# Replacements in a minibinder against an Alistipes fibronectin type III protein

The target was a fibronectin type III domain-containing protein from Alistipes.

Target sequence: MKKLLPLLFLLLPVGCEVLEEDISHDRVPVVAPADKVSVAAGTVDFRWAAVEYATGYEFTAVSPSFAAAGRVVADTVIRADTLARRFGCRLSLPAGEYEWCVTGFNGGYKTPSEIRSLTVLPAEEPQEPSQSE

Starting binder sequence: GEIVMKYLDFIVKDKNGNVYYAAPHLVPARGKDVKLTEEQKAIIREVVAEYSKAGPGARYEAHLAPLDSDEYQYSYDVDDLLNQ

Structure prediction before any mutation:
């Protein structure tokens, strides 16, 4: 008694994938900083635009690089509301080399990881108004 | 005209168009007329001061966009915004 179970087996995965849009081929539109730029030490704003059908974003920054198993400088999740078009993460960064990545996600899919690099230069040190005594 | 809340995108670029900094500011707008708070102006002044130290190549842009769009409606001279 051979059953027609193979046809029913093919139907089982469909339910999960139908509930979420497949964003695995979309790219997060990064606004700032541009890949491979150098910026001054201090507050650095990482900005990106919305991915349609993403419900959140994972932002990760490391020093000096992902490949070197560097220190995790930031690893945070930003939830998206349905109307927001502007997203970002603000970090205070000392001089050094960094890599960072943002991925969009929903309940079923993630955008590809696109690693970007950033050099943070030493800030010019102003003369302090009150010198140590 | 009707007052609508929008984003003023403040952007710093180098001479080659690489974006170093971008930040949206939520502002009330009547057409092209926008008003920045003193806190928003202070933030922009600080960023301009910091990136002016990096040399003469920095460019500063300000653009208005609806909250639900990435398309710019108007552009502004940053000095004019700071001196309003």
């Amino acid at each position: 008694m051979k059953k027609l179970l193979p046809l029913l087996f093919l139907l089982l995965p469909v339910g999960c994938e139908v509930l979420e849009e497949d964003i695995s081929h979309d790219r997060v539109p990064v606004v700032a900083p541009a890949d491979k730029v150098s910026v001054a030490a201090g507050t650095v704003d990482f900005r990106w635009a919305a991915v349609e059908y993403a419900t959140g974003y994972e932002f990760t920054a490391v020093s000096p690089s992902f490949a070197a198993a560097g220190r995790v400088v930031a690893d945070t999740v930003i939830r998206a509301d349905t109307l927001a078009r502007r997203f970002g993460c603000r970090l205070s960064l000392p001089a050094g080399e960094y890599e960072w990545c943002v991925t969009g996600f929903n309940g079923g899919y993630k955008t590809p990881s696109e690693i970007r690099s950033l050099t943070v230069l030493p800030a010019e040190e102003p003369q302090e108004p009150s010198q140590s005594e | 005209g009707e007052i609508v809340m929008k984003y003023l995108d403040f952007i710093v670029k180098d001479k080659n168009g690489n974006v170093y900094y971008a930040a949206p500011h939520l502002v009330p707008a009547r057409g092209k007329d926008v008003k920045l708070t003193e806190e928003q102006k202070a933030i922009i002044r600080e960023v301009v001061a910091e990136y002016s130290k990096a040399g003469p190549g920095a460019r500063y842009e300000a653009h208005l966009a609806p909250l639900d769009s990435d398309e710019y409606q108007y552009s502004y001279d940053v000095d004019d915004l700071l001196n309003q």

All structures and binding effects described here were computed, not measured.

Round 1. D9Y, A23F and E50H were predicted to impair binding and were not kept. In the starting binder, D9 on the first strand formed a salt bridge with target R86, which a neutral tyrosine could not reproduce. Binder A23 on the second strand grazed target R47, and E50 on the first helix grazed target A40 and A41. The variant could not be placed reliably, so its contacts were unknown.

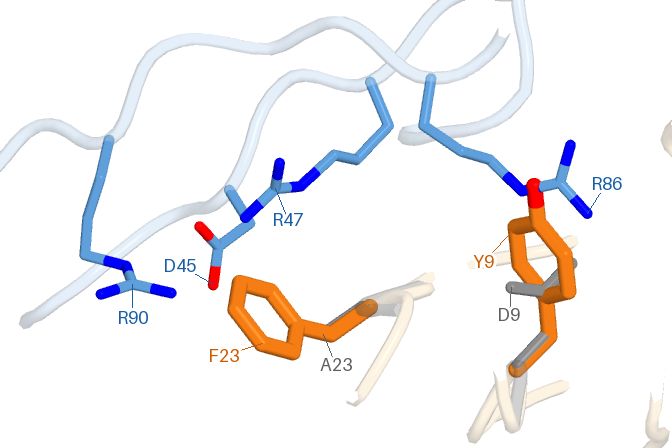
A23F and D9Y, overlaid on the earlier pose near target D45, R47, R86 and R90, with old side chains gray, new ones orange and target residues blue. Only one of the repeated predictions is pictured each time, with dashes for its possible hydrogen bonds; the text counts only contacts that most of the models share.

Round 2. V19L, Y21R and D70E left the binder holding the target less tightly in the prediction, and were dropped. Binder V19 had packed against target A32, Y21 had rested on target D45, and D70 had paired with target R85 and R86. No dependable complex emerged, so it was unclear whether exchanging a ring for arginine or the two milder replacements did the harm.

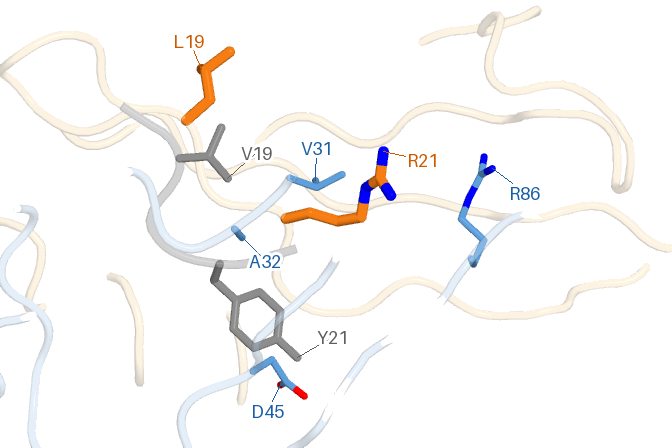
Y21R and V19L, overlaid on the earlier pose near target V31, A32, D45 and R86.

Round 3. The D68F variant's modelled engagement with the target intensified, and it became the working design. The binder's loop aspartate had only brushed target L83 and R85, whereas phenylalanine packed against L83. A nonpolar ring presumably suited that leucine better than a charged group did, enough to outweigh the loss of the salt bridge between binder D70 and target R86.

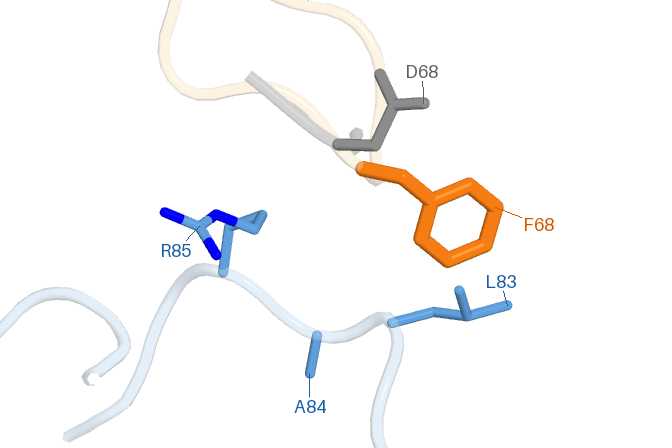
D68F beside target L83, A84 and R85.

Round 4. For predicted binding, Y20L with D70L was strongly detrimental, and the working design stood. Binder Y20, on the second strand, had packed against target V37, and loop residue D70 had formed a salt bridge with target R85. The pair removed a ring and a charge, but without a trustworthy structure neither loss could be shown to be the cause.

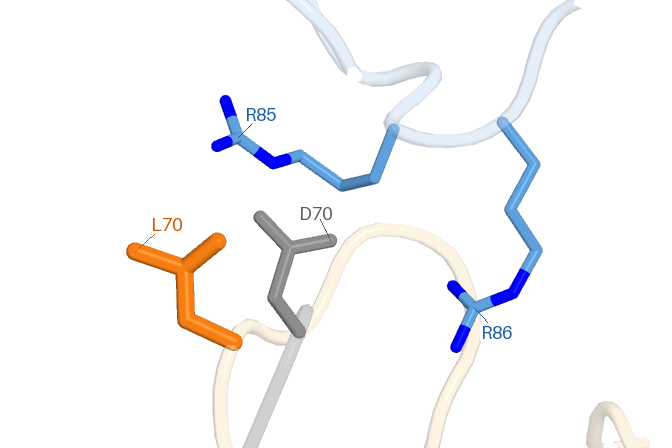
D70L, overlaid on the earlier pose near target R85 and R86.

Round 5. E50N and D70L were computed to impair binding severely and were set aside. Binder E50 had rested against target A40, and D70 against target R85. The variant had no well-defined position on the target. This round and the previous one shared D70L, but neither tested it alone.

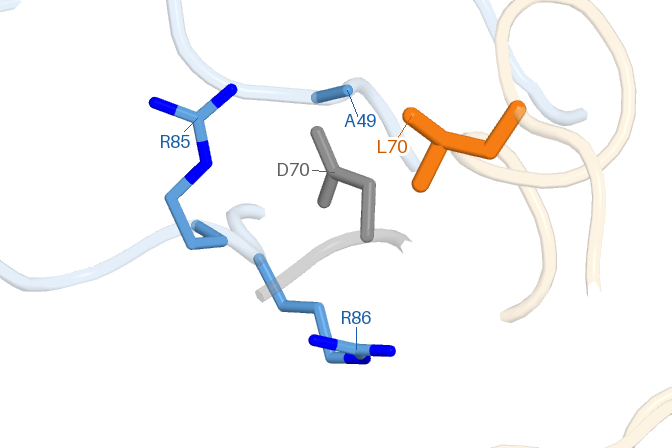
D70L, overlaid on the earlier pose near target A49, R85 and R86.

Round 6. V19I, A22F and P24F left the modelled binder attached far less tightly and were rejected. Binder V19 had shared a backbone hydrogen bond with target A34. On the binder's second strand, A22 had lightly touched target V31, A32, D45 and R47, and P24 had packed against target R47 and R86. Two large rings may have crowded this stretch, although no reliable structure confirmed it.

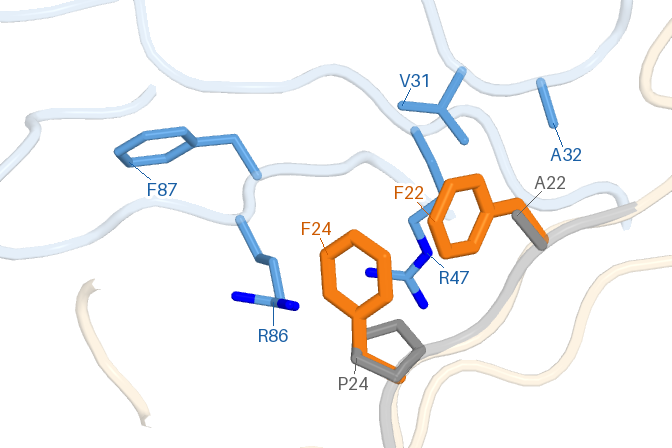
P24F and A22F, overlaid on the earlier pose near target V31, A32, R47, R86 and F87.

Round 7. With D9Y, Y21R and A22I, predicted engagement faded sharply, and the working design was unchanged. Tyrosine again removed the binder charge that paired with target R86. Binder Y21 and A22 had both lain lightly against target A32 and D45, where a long arginine or a branched isoleucine may have fitted poorly. The variant's own contacts remained uncertain.

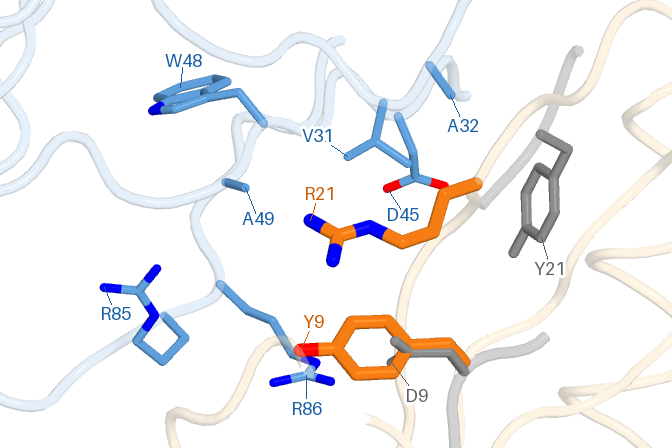
Y21R and D9Y, overlaid on the earlier pose near target residues including A32, D45, R85 and R86.

Round 8. For computed binding, K53Q, S69R and D70W were highly detrimental, and none was retained. They removed the charges behind two salt bridges, from binder K53 to target E124 and from binder D70 to target R85. Binder S69 had made a backbone hydrogen bond with target R86, and an arginine there may have been repelled by the target's arginines. No credible complex was available to separate these effects.

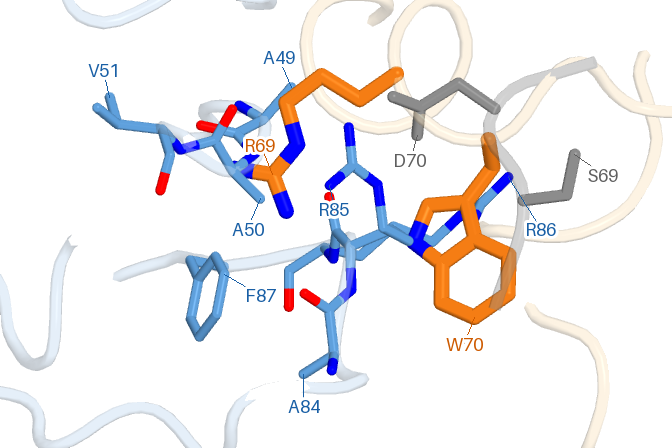
D70W and S69R, overlaid on the earlier pose near target residues including A84, R85, R86 and F87.

Round 9. V19L, A22T and K53R were expected to leave the binder much more loosely bound and were discarded. Arginine preserved the binder charge that had faced target E124, while leucine and threonine added bulk near target A32. Limited room there was one possible explanation, but the variant could not be positioned with any certainty.

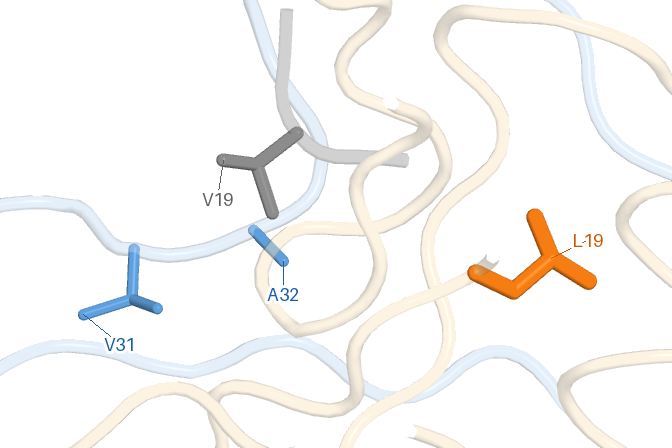
V19L, overlaid on the earlier pose near target V31 and A32.

Round 10. With Y20L, G55I and D70L, modelled engagement intensified greatly, and all three entered the working design. Binder L20 still packed against target V37, and L70 lay against target R85 and R86 without a salt bridge. In a binder loop, G55 had made no lasting contact, whereas I55 lightly reached target S38 and L121. Binder helix residues Y51 and A54 also settled onto target A40. The variant differed from that of round 4 only by G55I, so isoleucine accounted for the reversal, perhaps by helping to seat the end of the helix.

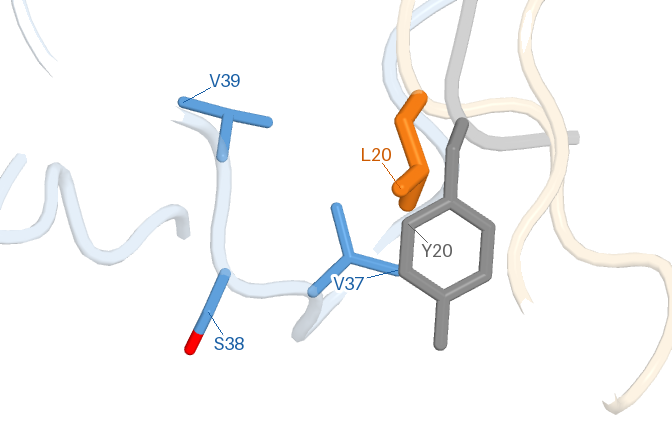
Y20L beside target V37, S38 and V39.

Round 11. For predicted binding, I43E with E50N was beneficial, and both were carried forward. On the binder's first helix, I43 had lacked a steady partner, but glutamate formed a salt bridge with target R90. Binder position 50 stayed peripheral, skimming target A40 before and both A40 and A41 afterward. The new charge pair seemed the likelier cause, although it was not tested separately.

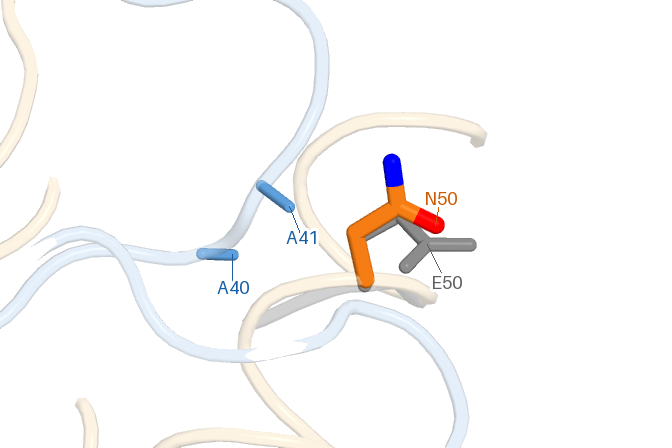
E50N beside target A40 and A41.

Round 12. N18W and I55F made little difference to computed binding and were not adopted. Binder loop position 18 shifted its packing from target V37 to A34. Binder I55 by now packed against target S38 and V39, and phenylalanine extended that contact to A40 and L121. The larger rings were accommodated, but the broader contact brought no net gain.

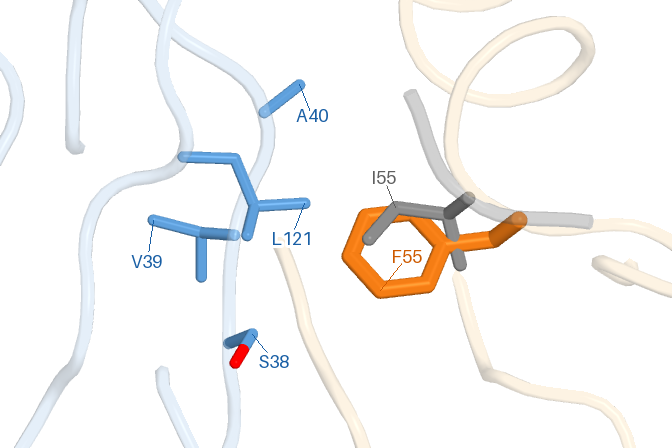
I55F beside target S38, V39, A40 and L121.

Round 13. Y21S and P24D left the binder holding about as tightly in the prediction, so the working design stood. Binder Y21 had packed against target D45 and hydrogen-bonded to target R90, whereas serine only grazed target A32 and D45. Binder D24 gave up proline's packing on target R86 but formed a salt bridge with target R47, against which binder A22 now also packed. The gains and losses may have cancelled.

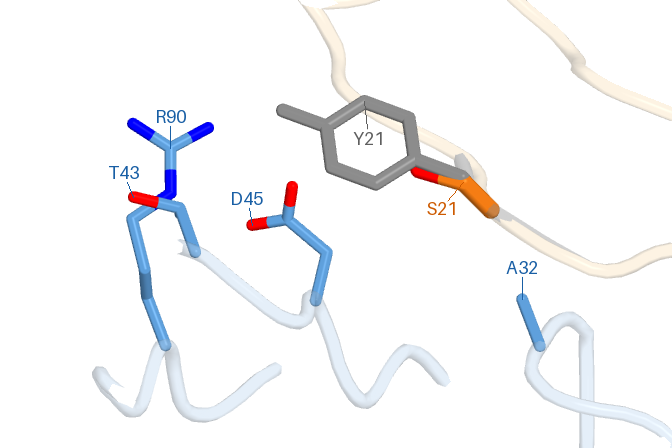
Y21S beside target A32, T43, D45 and R90.

Round 14. With Y7E, Y51Q and F68E, computed engagement fell away steeply, and the variant was rejected. Binder Y7 on the first strand had packed against target R86, Y51 against target V39 and A40, and F68 against target L83. Flexible polar side chains were presumably poor substitutes for these rings, especially opposite nonpolar partners. No reliable arrangement was found, and the loss could not be divided among the three.

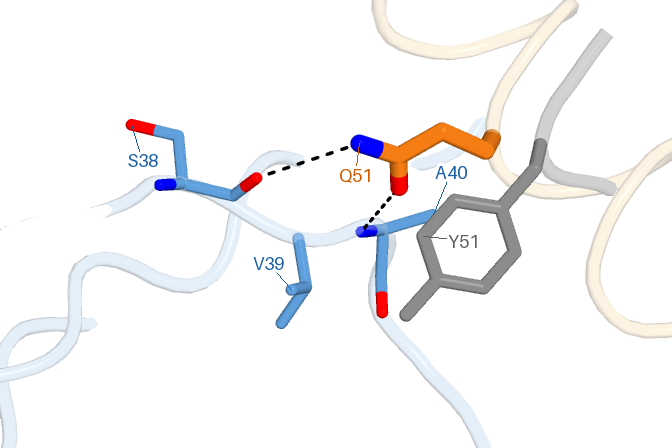
Y51Q beside target S38, V39 and A40.

Round 15. For modelled binding, P24Y with N50F was strongly detrimental and was not kept. Binder Y24 packed against target R47 and R86 as proline had, F50 only brushed target A40, and binder Y21 gained a hydrogen bond to target D45. These contacts did not explain the loss. Together with round 6, the result suggested that an aromatic ring suited binder position 24 poorly, though neither round isolated it.

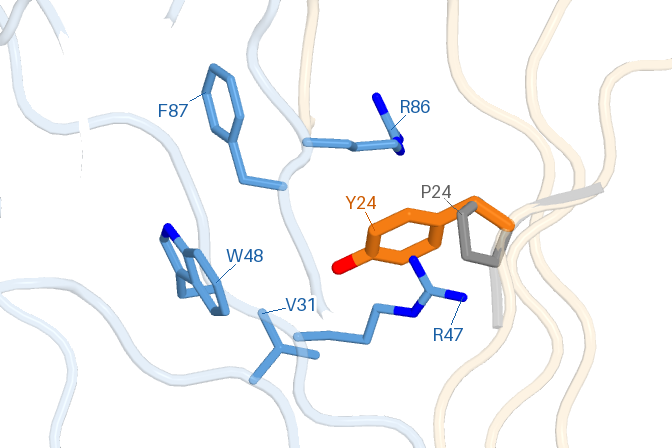
P24Y beside target V31, R47, W48, R86 and F87.

Round 16. Y7N, V19Y and S69W were predicted to impair binding greatly and were dropped. Asparagine removed the binder ring that lay against target R86. The other two put bulky rings at binder loop positions involved in backbone hydrogen bonds, V19 with target A34 and S69 with target R86. Such bonds need a close approach, so crowding was plausible, but the variant yielded no dependable structure.

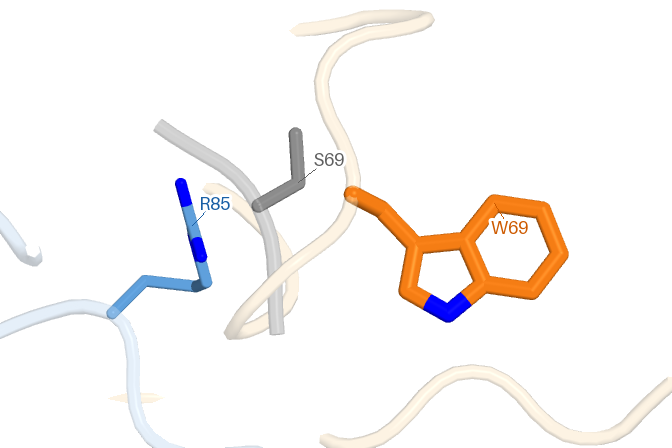
S69W, overlaid on the earlier pose near target R85.

Round 17. Y21L, P24L and K53V were expected to leave the binder about as tightly bound, and were not adopted. Binder L21 lost tyrosine's hydrogen bond to target R90 and only skimmed target A32, T43 and D45. Binder L24 kept the packing on target R47 and R86, and V53 met target E124, which K53 no longer steadily contacted. Binder A22 gained packing and a backbone hydrogen bond with target R47, possibly offsetting the lost tyrosine.

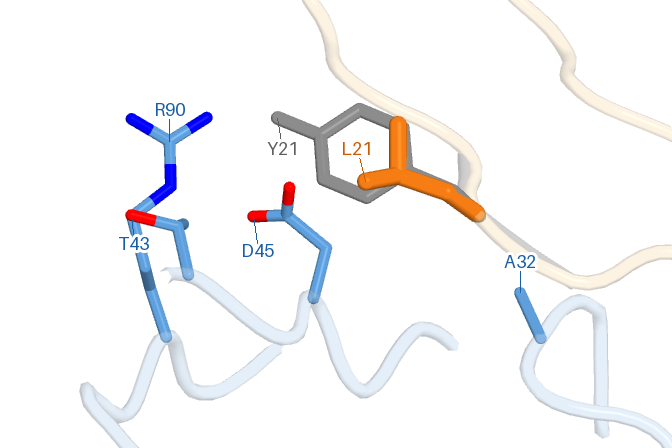
Y21L beside target A32, T43, D45 and R90.

Round 18. With L20E and A23G, predicted engagement faded markedly, and the working design was retained. Binder E20 still lay against target V37, and G23 grazed target D45 and R90 as alanine had. Elsewhere, binder P24 lost its packing on target R86, while binder N50 gained packing on target A123. A charge pressed against valine may have been costly, and glycine may have loosened the strand.

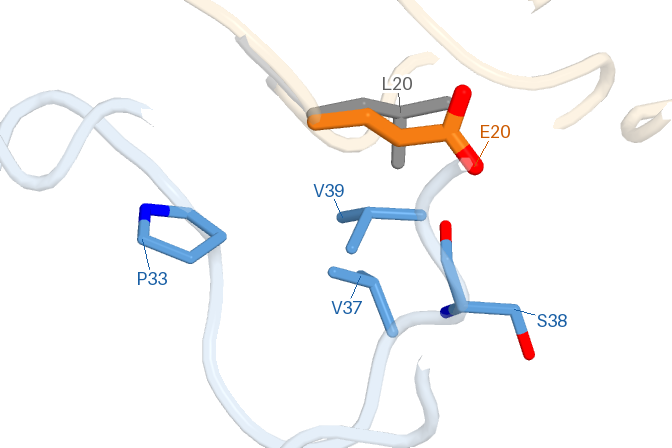
L20E beside target P33, V37, S38 and V39.

The best design overall was the working design from round 11. It carried Y20L, I43E, E50N, G55I, D68F and D70L, had a confidently modelled interface, and ranked far above the start in predicted binding.

Final binder sequence: GEIVMKYLDFIVKDKNGNVLYAAPHLVPARGKDVKLTEEQKAEIREVVANYSKAIPGARYEAHLAPLFSLEYQYSYDVDDLLNQ

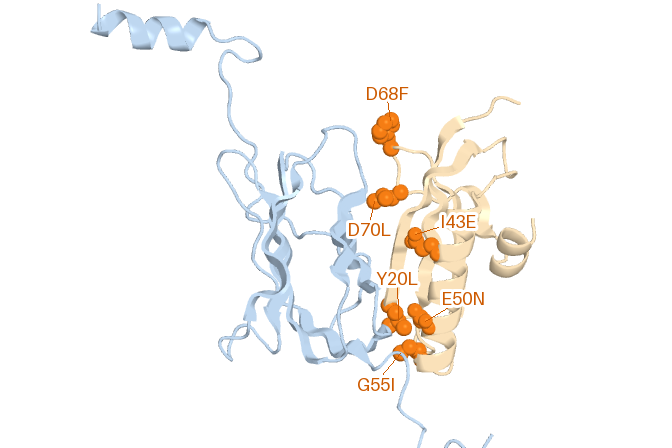
The whole final complex, with the target pale blue, the binder pale orange and side chains that differ from the start as orange spheres.

The predictions favored a binder that met the target's nonpolar patches with hydrophobic side chains. The clearest cases were binder F68 on target L83 and binder I55 on target S38 and V39, where phenylalanine also appeared acceptable. Binder Y51 and A54 supported this packing at target A40. Leucines at binder positions 20 and 70, facing target V37 and the R85 and R86 pair respectively, were favored only in the company of I55.

Around the target's arginines, the favored design combined acids with packing: binder D9 and Y7 at target R86, and binder E43 at target R90. Compact V19 and S69 in the binder maintained backbone hydrogen bonds with target A34 and R86. Binder positions 21 and 24 were more permissive, with serine and aspartate, or two leucines alongside K53V, faring about as well as tyrosine and proline.

The predictions disfavored variants that stripped the rings from binder positions 7, 51 and 68, removed the acid at 9, or enlarged 19, 22 or 69. They also disfavored those with arginine at 21, an aromatic ring at 24, or glutamate at 20 together with glycine at 23. Each of these cautions came from combined replacements, so it applied more firmly to the combination than to any single position.